Side-chain swaps in a minibinder against a bacterial acetamidase

The starting design is a 76-residue minibinder that lays the first two of its three helices against a bacterial acetamidase.

Starting design: SRKERILNRLAEFRRELREEIAGEPDAEKREEAEAFFARKALELLRLFKNNPFLSEEEFEKQIDKIAEEALEAVRQ

Target: MKAILRFAPATHFITMGLHPDLNEAARIATREMIDFLVSEKGMTRDEAYQLSSLAVDLHVTQVVDDTKGIHAMLPKAIFR

Predicted complex (target, then binder):
């Protein structure tokens, strides 16, 4: 499971969750975003959770395979 | 809890902001307005975390201000 996409668009940080269950894929993507915010942006876990609830959008990337995919997307402009 | 109420109110304002800017054809302006709101909302959450005696009434005033500023940026 990847923590963050190295070639993400210039405008967004993106993390990914892959799992047979779509809900679990979403939880993985969200957890990876929170981990990124704590480790790379110096946020507490509580702050990262709060920001994710306010600004992260989840995008379904695949559903037809056994493995479901979710991108968690957060605007980079929040941090300038 | 106080924190949960604050987060719920911020989520409501984010939803309202998204509805208000949905008519703006420039996607970059829409994305900038949302990023501005999220940045100011995070700043506000940090302020209230560091100042636990600030009232929810003051929080509401700051949310309204942030929302108005975000909309002005799109409409300019």
């Amino acid at each position: 499971m990847k923590a963050i996409l190295r070639f993400a668009p210039a405008t967004h940080f993106i993390t990914m969750g892959l799992h047979p269950d779509l809900n679990e894929a979403a939880r993985i993507a969200t957890r990876e975003m929170i981990d990124f915010l704590v480790s790379e942006k110096g946020m507490t876990r509580d702050e990262a959770y709060q920001l994710s609830s306010l600004a992260v959008d989840l995008h379904v990337t695949q559903v037809v395979d056994d493995t479901k995919g979710i991108h968690a997307m957060l605007p980079k402009a929040i941090f300038r | 809890s106080r924190k949960e109420r604050i987060l719920n109110r911020l989520a409501e304002f984010r939803r309202e902001l998204r509805e208000e800017i949905a008519g703006e054809p420039d996607a970059e302006k829409r994305e900038e307005a949302e990023a501005f709101f999220a940045r100011k909302a995070l700043e506000l959450l940090r302020l209230f975390k560091n100042n636990p005696f600030l009232s929810e009434e003051e929080f509401e005033k700051q949310i309204d201000k942030i929302a108005e500023e975000a909309l002005e940026a799109v409409r300019q």

The binder's Leu7, Leu10, Leu42 and Leu45 cover a helical patch around the target's Gln50, Leu51 and Leu54, while its Ala35, Ala38 and Arg39 meet the target's Ala77 and Ile78. Basic binder side chains pair with the target's Asp46, Glu47 and Asp57. All structures and binding effects here are computed predictions, plausible but unmeasured. Each variant swaps binder residues in the parent, the best design so far, and is judged against it.

Alanine 11, in the first helix, only grazes the target's Leu54. Does alanine 11 to valine help, hurt or make no difference?

Result: It is predicted to help, and the variant becomes the parent. Val11 rests on the target's Ser53, binder Leu7 gains contact with Ser53 and Leu54, and binder Glu32 pairs with the target's Arg80. The extra bulk probably fills spare room.

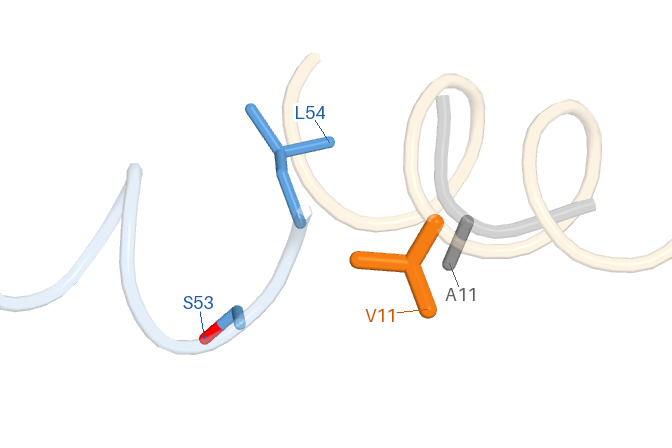
Alanine 11 to valine, with the old side chain gray, the new one orange, and the target's Ser53 and Leu54 blue. The close-ups each come from a single predicted structure, whose polar contacts are dashed; only those that persist from model to model count as bonds in the text.

Arginine 18 forms a salt bridge with the target's Asp57, and glutamate 31 brushes its Thr11 and His12. Is swapping both to lysine likely to strengthen binding?

Result: No, predicted binding is far weaker, and no reliable pose emerges. The two swaps cannot be judged separately here.

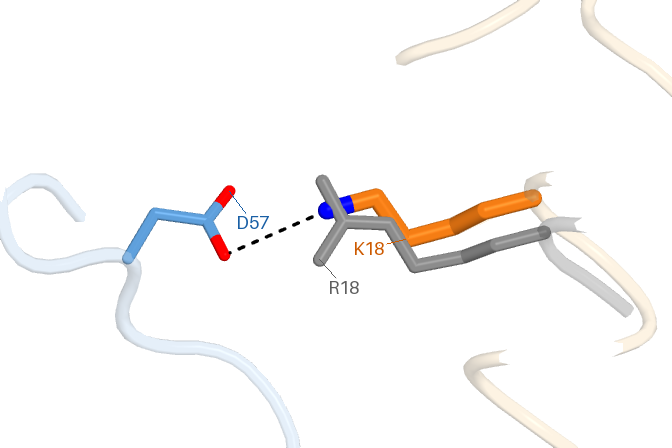
Arginine 18 to lysine, beside the target's Asp57.

Lysine 3 pairs with the target's Asp46. Does lysine 3 to asparagine damage binding?

Result: It does; modelled binding suffers. Short, neutral Asn3 makes no lasting contact, and binder Leu7, Leu10 and Glu32 also lose contacts, so the salt bridge may help seat the helix.

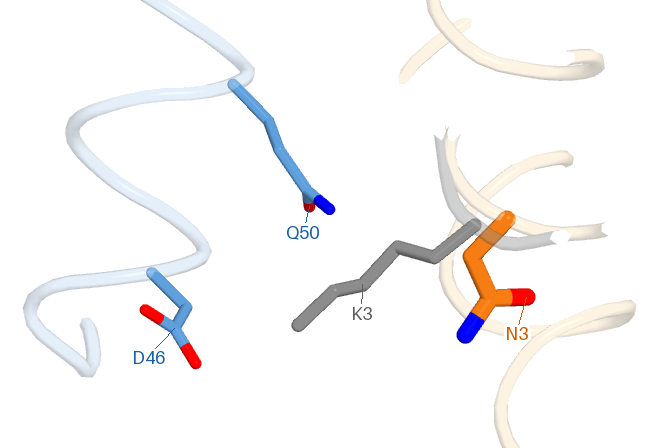
Lysine 3 to asparagine, with the target's Asp46 and Gln50.

Arginine 14 lies against the target's Leu54 and Ala55, hydrogen-bonds to the Leu54 backbone and pairs with Asp57. Arginine 39 bonds to the target's Ala77 backbone and rests on Ile78. Should arginine 14 to histidine and arginine 39 to methionine go into affinity maturation?

Result: No; together they are predicted to undermine binding severely. The binder finds no convincing placement, and either swap could be responsible.

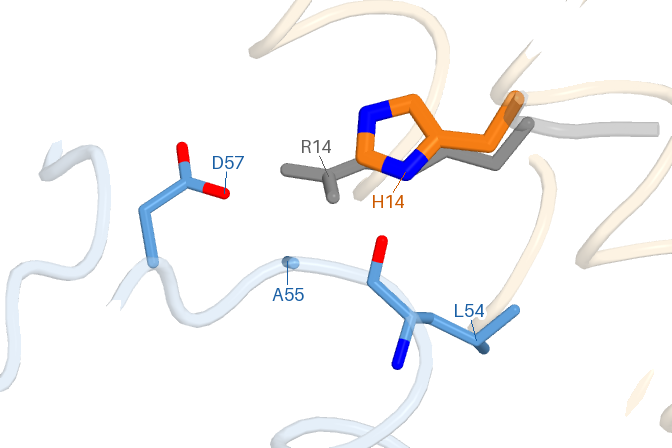
Arginine 14 to histidine, laid onto the parent's pose by the target's Leu54, Ala55 and Asp57.

Does arginine 14 to histidine alone, at that same spot on the target's Leu54, Ala55 and Asp57, leave binding unchanged?

Result: No, computed binding falls steeply, again without a dependable pose. This swap is therefore enough to do the damage. Histidine is shorter and mostly uncharged, which probably suits the acidic Asp57 poorly.

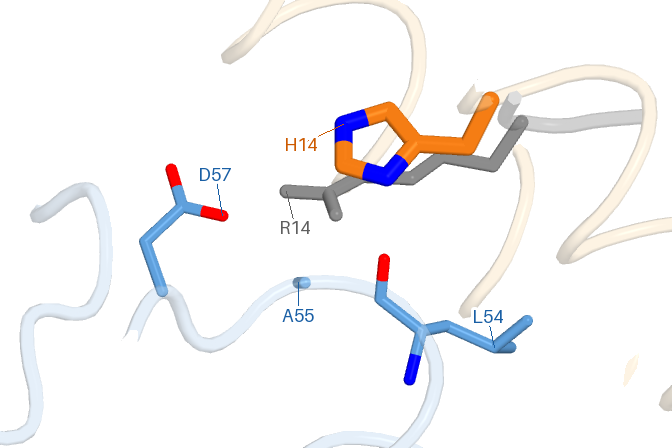
Arginine 14 to histidine, near the target's Leu54, Ala55 and Asp57.

Glutamate 32 and arginine 46 form salt bridges with the target's Arg80 and Glu47, respectively. Is glutamate 32 to tyrosine with arginine 46 to histidine favourable or unfavourable?

Result: Strongly unfavourable in the prediction. Neither new residue holds a contact, binder Arg39 loses its backbone hydrogen bond, and binder Leu7 and Leu42 lose some packing. Removing both charge pairs probably loosens the second helix, though each swap's share is unknown.

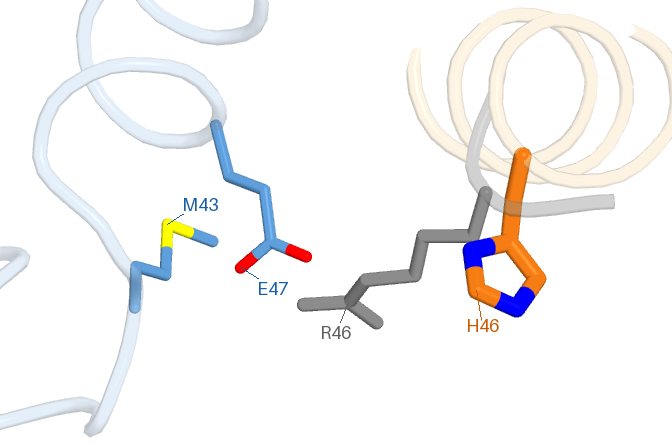
Arginine 46 to histidine, with the target's Met43 and Glu47.

Lysine 3 pairs with the target's Asp46, whereas lysine 40 has no regular target partner. Does lysine 3 to glutamine with lysine 40 to glycine help, hurt or do neither?

Result: It hurts predicted binding. Neither new residue engages the target, and binder Leu10 and Leu42 lose packing. As with asparagine, the missing charge at position 3 is a plausible cause, but glycine may also destabilize the second helix.

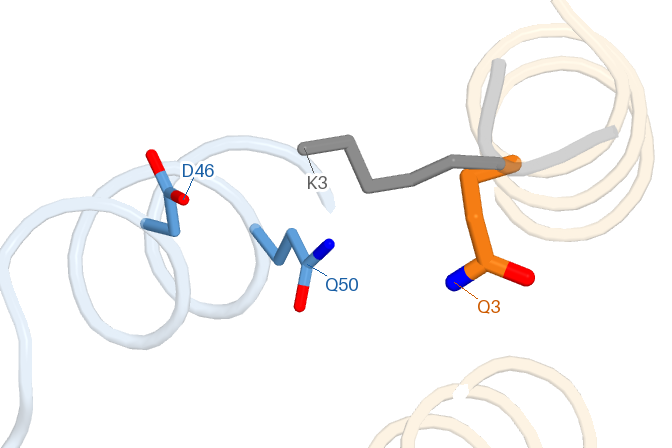
Lysine 3 to glutamine, beside the target's Asp46 and Gln50.

Alanine 38 sits against the target's Ile78, and leucine 42 against its Met43. Is alanine 38 to aspartate with leucine 42 to valine likely to strengthen binding?

Result: No, binding is expected to weaken greatly, and the pose becomes uncertain. Burying a charge against isoleucine is usually costly, and valine is shorter and less suited to helices than leucine. Either could explain it.

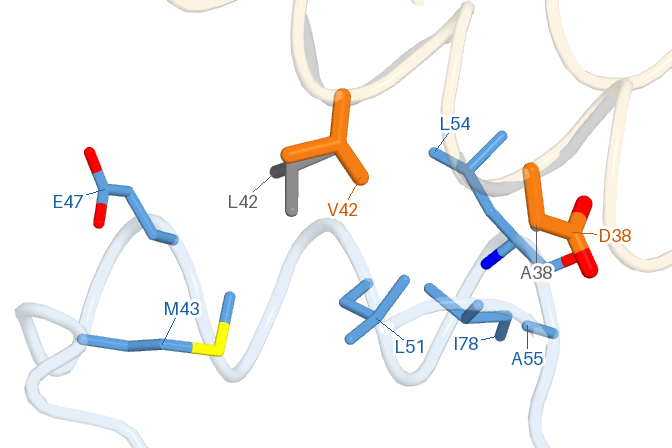
Alanine 38 to aspartate and leucine 42 to valine, laid onto the parent's pose among the target's Met43, Glu47, Leu51, Leu54, Ala55 and Ile78.

Alanine 35 nestles against the target's Ala77. Does alanine 35 to tryptophan damage binding?

Result: It does; predicted binding suffers badly, with no trustworthy complex. The large ring probably cannot fit where the helix runs so close to the target.

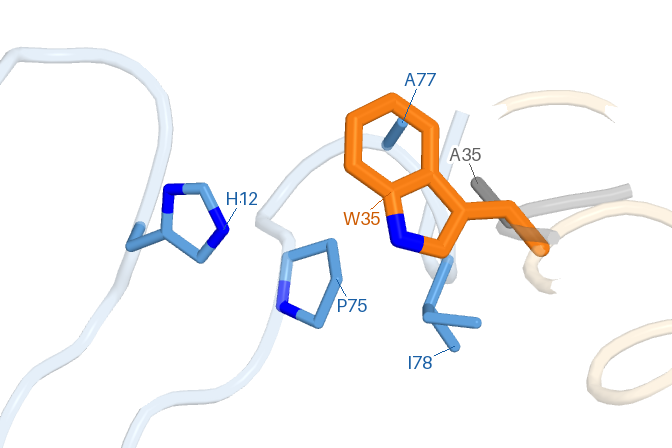
Alanine 35 to tryptophan, among the target's His12, Pro75, Ala77 and Ile78.

Leucine 42 touches the target's Met43. Should leucine 42 to asparagine be carried forward?

Result: No; it seems to undermine modelled binding severely, leaving no settled pose. A polar amide is probably a poor substitute for leucine beside this partly greasy surface.

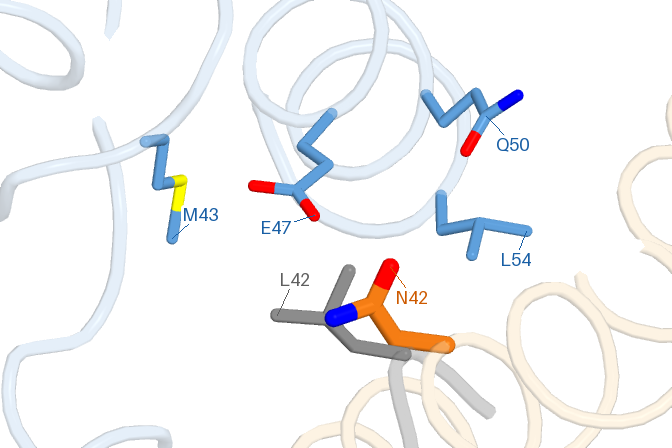
Leucine 42 to asparagine, with the target's Met43, Glu47, Gln50 and Leu54.

Arginine 39 hydrogen-bonds to the target's Ala77 backbone and leans on its Ile78. Does arginine 39 to leucine leave binding unchanged?

Result: No, predicted binding goes down. Leu39 only skims Ile78, and binder Leu7 and Leu42 lose contacts, although binder Arg14 gains a bond to the target's Val56 backbone. Leucine likely lacks the reach, as well as the hydrogen-bond donor, that this spot rewards.

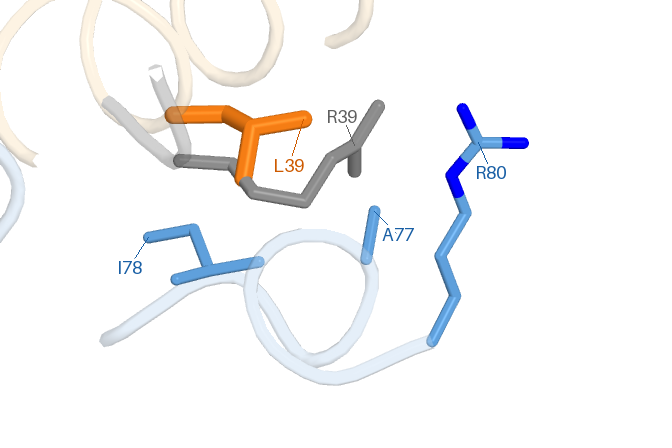
Arginine 39 to leucine, near the target's Ala77, Ile78 and Arg80.

Leucine 42 meets the target's Met43, while lysine 49 makes no persistent contact. Is leucine 42 to threonine with lysine 49 to glutamate favourable or unfavourable?

Result: Very unfavourable, as computed, and no clear pose forms. A small polar residue at 42 echoes the asparagine result, but Glu49 might also repel the target's acidic residues.

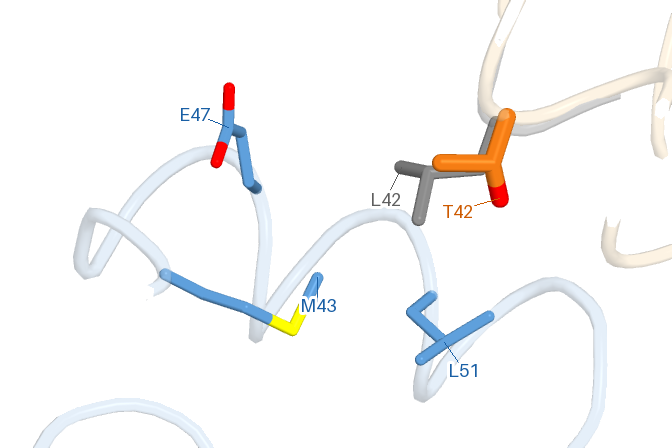
Leucine 42 to threonine, laid onto the parent's pose by the target's Met43, Glu47 and Leu51.

Glutamate 31 makes only glancing contact with the target's Thr11 and His12. Does glutamate 31 to isoleucine help, hurt or change nothing?

Result: It helps predicted binding, and this variant becomes the parent. Ile31 settles onto both residues, though binder Leu42 slips off the target's Met43. A branched hydrocarbon probably matches the threonine methyl and histidine ring better than a carboxylate does.

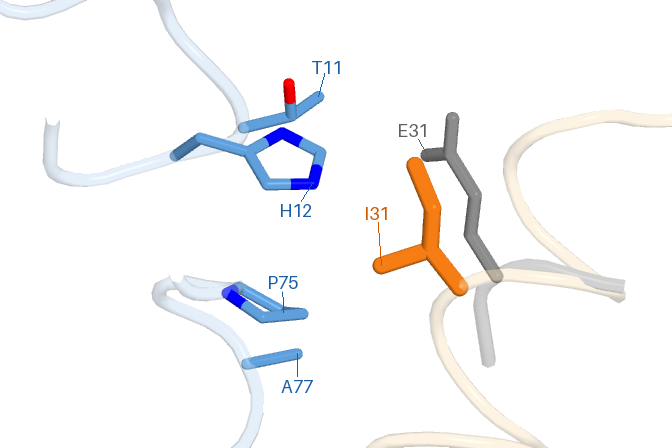
Glutamate 31 to isoleucine, with the target's Thr11, His12, Pro75 and Ala77.

Arginine 14 now lies on the target's Leu54 and Ala55, bonds to both backbones and pairs with Asp57. Is arginine 14 to lysine likely to strengthen binding?

Result: No, the prediction is about neutral, and the parent stays. Lys14 merely brushes Leu54, while binder Leu42 regains the target's Met43. The contacts do not explain this tolerance. Perhaps a long, positive side chain, which histidine lacks, is enough.

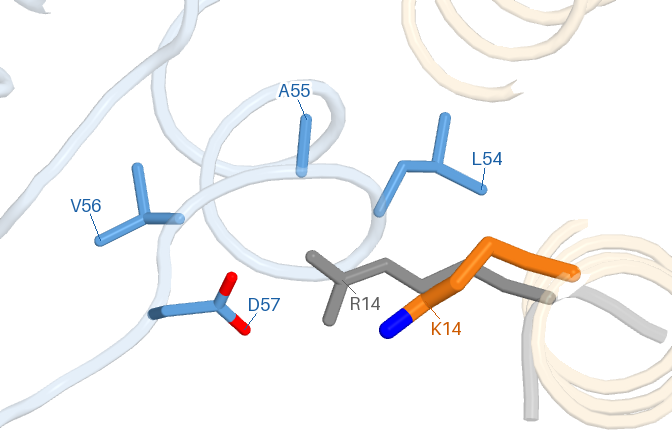
Arginine 14 to lysine, beside the target's Leu54, Ala55, Val56 and Asp57.

Arginine 18 pairs with the target's Asp57, and alanine 67 sits off the interface in the third helix. Does arginine 18 to lysine with alanine 67 to leucine damage binding?

Result: It doesn't; predicted binding improves, and both swaps enter the parent. Lys18 keeps the salt bridge, Leu67 stays off the target, and binder Arg14 gains a hydrogen bond to the target's Val56 backbone. Neither swap can claim the gain alone. Since Lys18 is tolerated here, Lys31 becomes the likelier culprit in the earlier double-lysine variant.

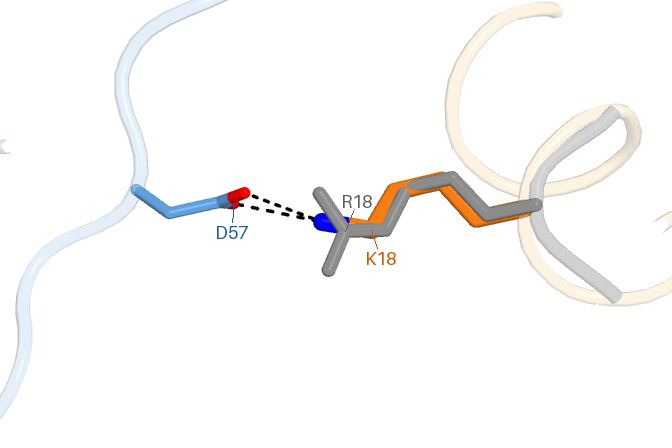
Arginine 18 to lysine, with the target's Asp57.

Leucine 45 rests on the target's Gln50. Should leucine 45 to phenylalanine go into affinity maturation?

Result: No; it is predicted to undermine binding heavily, and no credible pose remains. The rigid ring may be too bulky for this space.

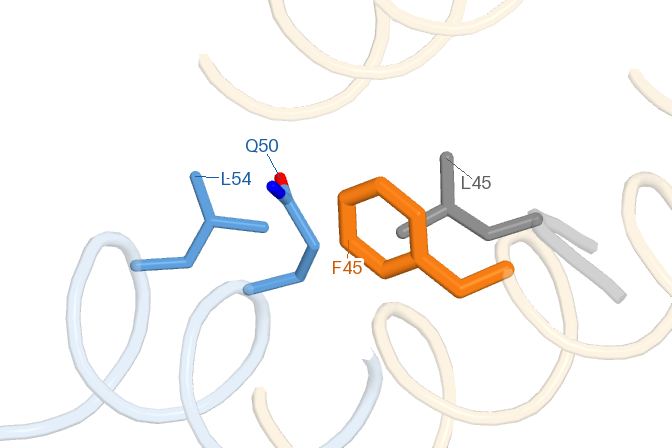
Leucine 45 to phenylalanine, near the target's Gln50 and Leu54.

Arginine 14 engages the target from Leu54 through Asp57, and leucine 45 touches its Gln50. Does arginine 14 to methionine with leucine 45 to tyrosine leave binding unchanged?

Result: No, computed binding drops sharply. Met14 retains only packing against Leu54. Tyr45 contacts the target's Gln50 and hydrogen-bonds to its Asp46, and binder Arg46 and Lys49 gain contacts with its Glu47, but binder Leu7, Ile31 and Ala41 lose packing. The lost charge at 14, the ring at 45, or both may outweigh the gains.

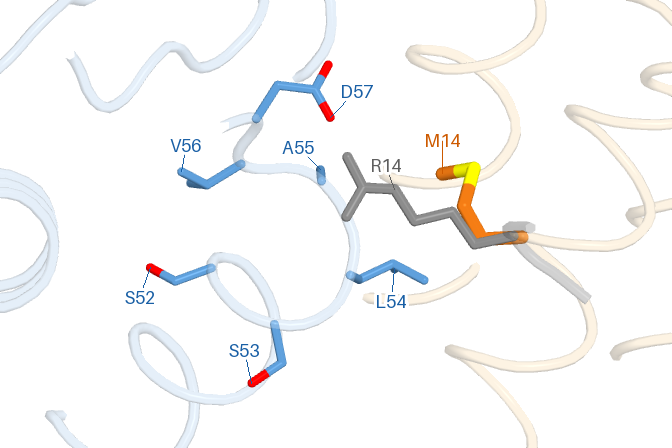
Arginine 14 to methionine, along the target's Ser52 through Asp57.

Aspartate 64, in the third helix, has no stable contact with the target. Is aspartate 64 to glutamate favourable or unfavourable?

Result: Neither; it looks neutral in the prediction, and the parent is kept. Glu64 also stays clear of the target and carries the same charge, which probably explains the indifference.

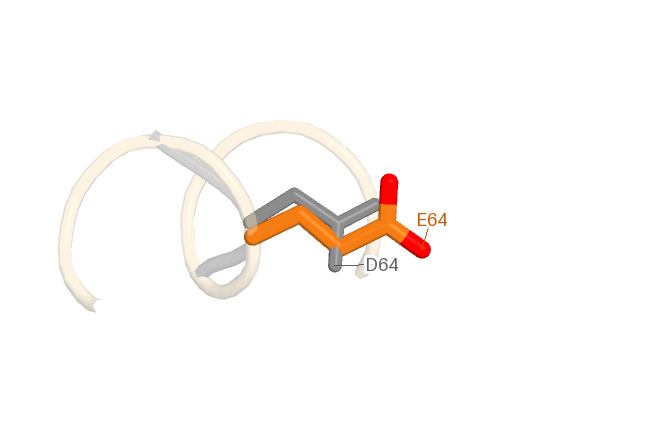
Aspartate 64 to glutamate, with no target residue close enough to draw.

The best design carries alanine 11 to valine, arginine 18 to lysine, glutamate 31 to isoleucine and alanine 67 to leucine. It is predicted to bind far better than the start, through a confidently modelled interface.

Final design: SRKERILNRLVEFRRELKEEIAGEPDAEKRIEAEAFFARKALELLRLFKNNPFLSEEEFEKQIDKILEEALEAVRQ

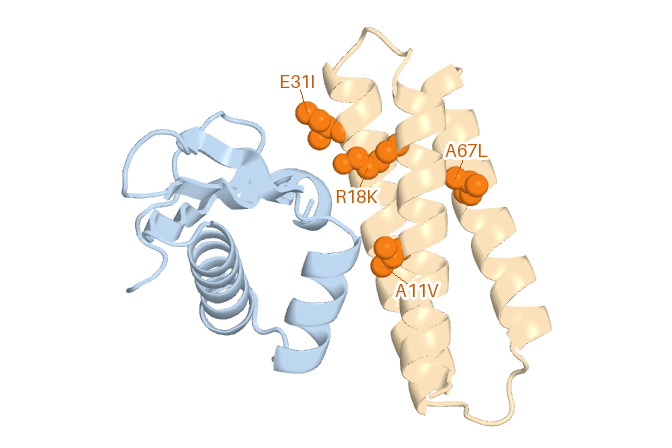
The final complex, with the target pale blue, the binder pale orange and the side chains that differ from the start as orange spheres.

The predictions favour a binder that meets the target's acidic residues with long, positive side chains: Lys3 for Asp46, Arg14 and Lys18 for Asp57, and probably Arg46 for Glu47. Lysine also serves at 14. Binder position 39 does better with arginine, which reaches the target's Ala77 backbone, than with leucine.

They also favour modest aliphatic side chains for packing: valine at binder position 11 against the target's Ser53, isoleucine at 31 against its Thr11 and His12, leucine at 42 and 45, and alanine at 35 and probably 38, beside its Ala77 and Ile78. The swaps to avoid are those that remove the charge at 3 or 14, put an aromatic ring at 35 or 45, or make 42 polar. Lysine at 31 and aspartate at 38 also look risky, though each appears only alongside another swap.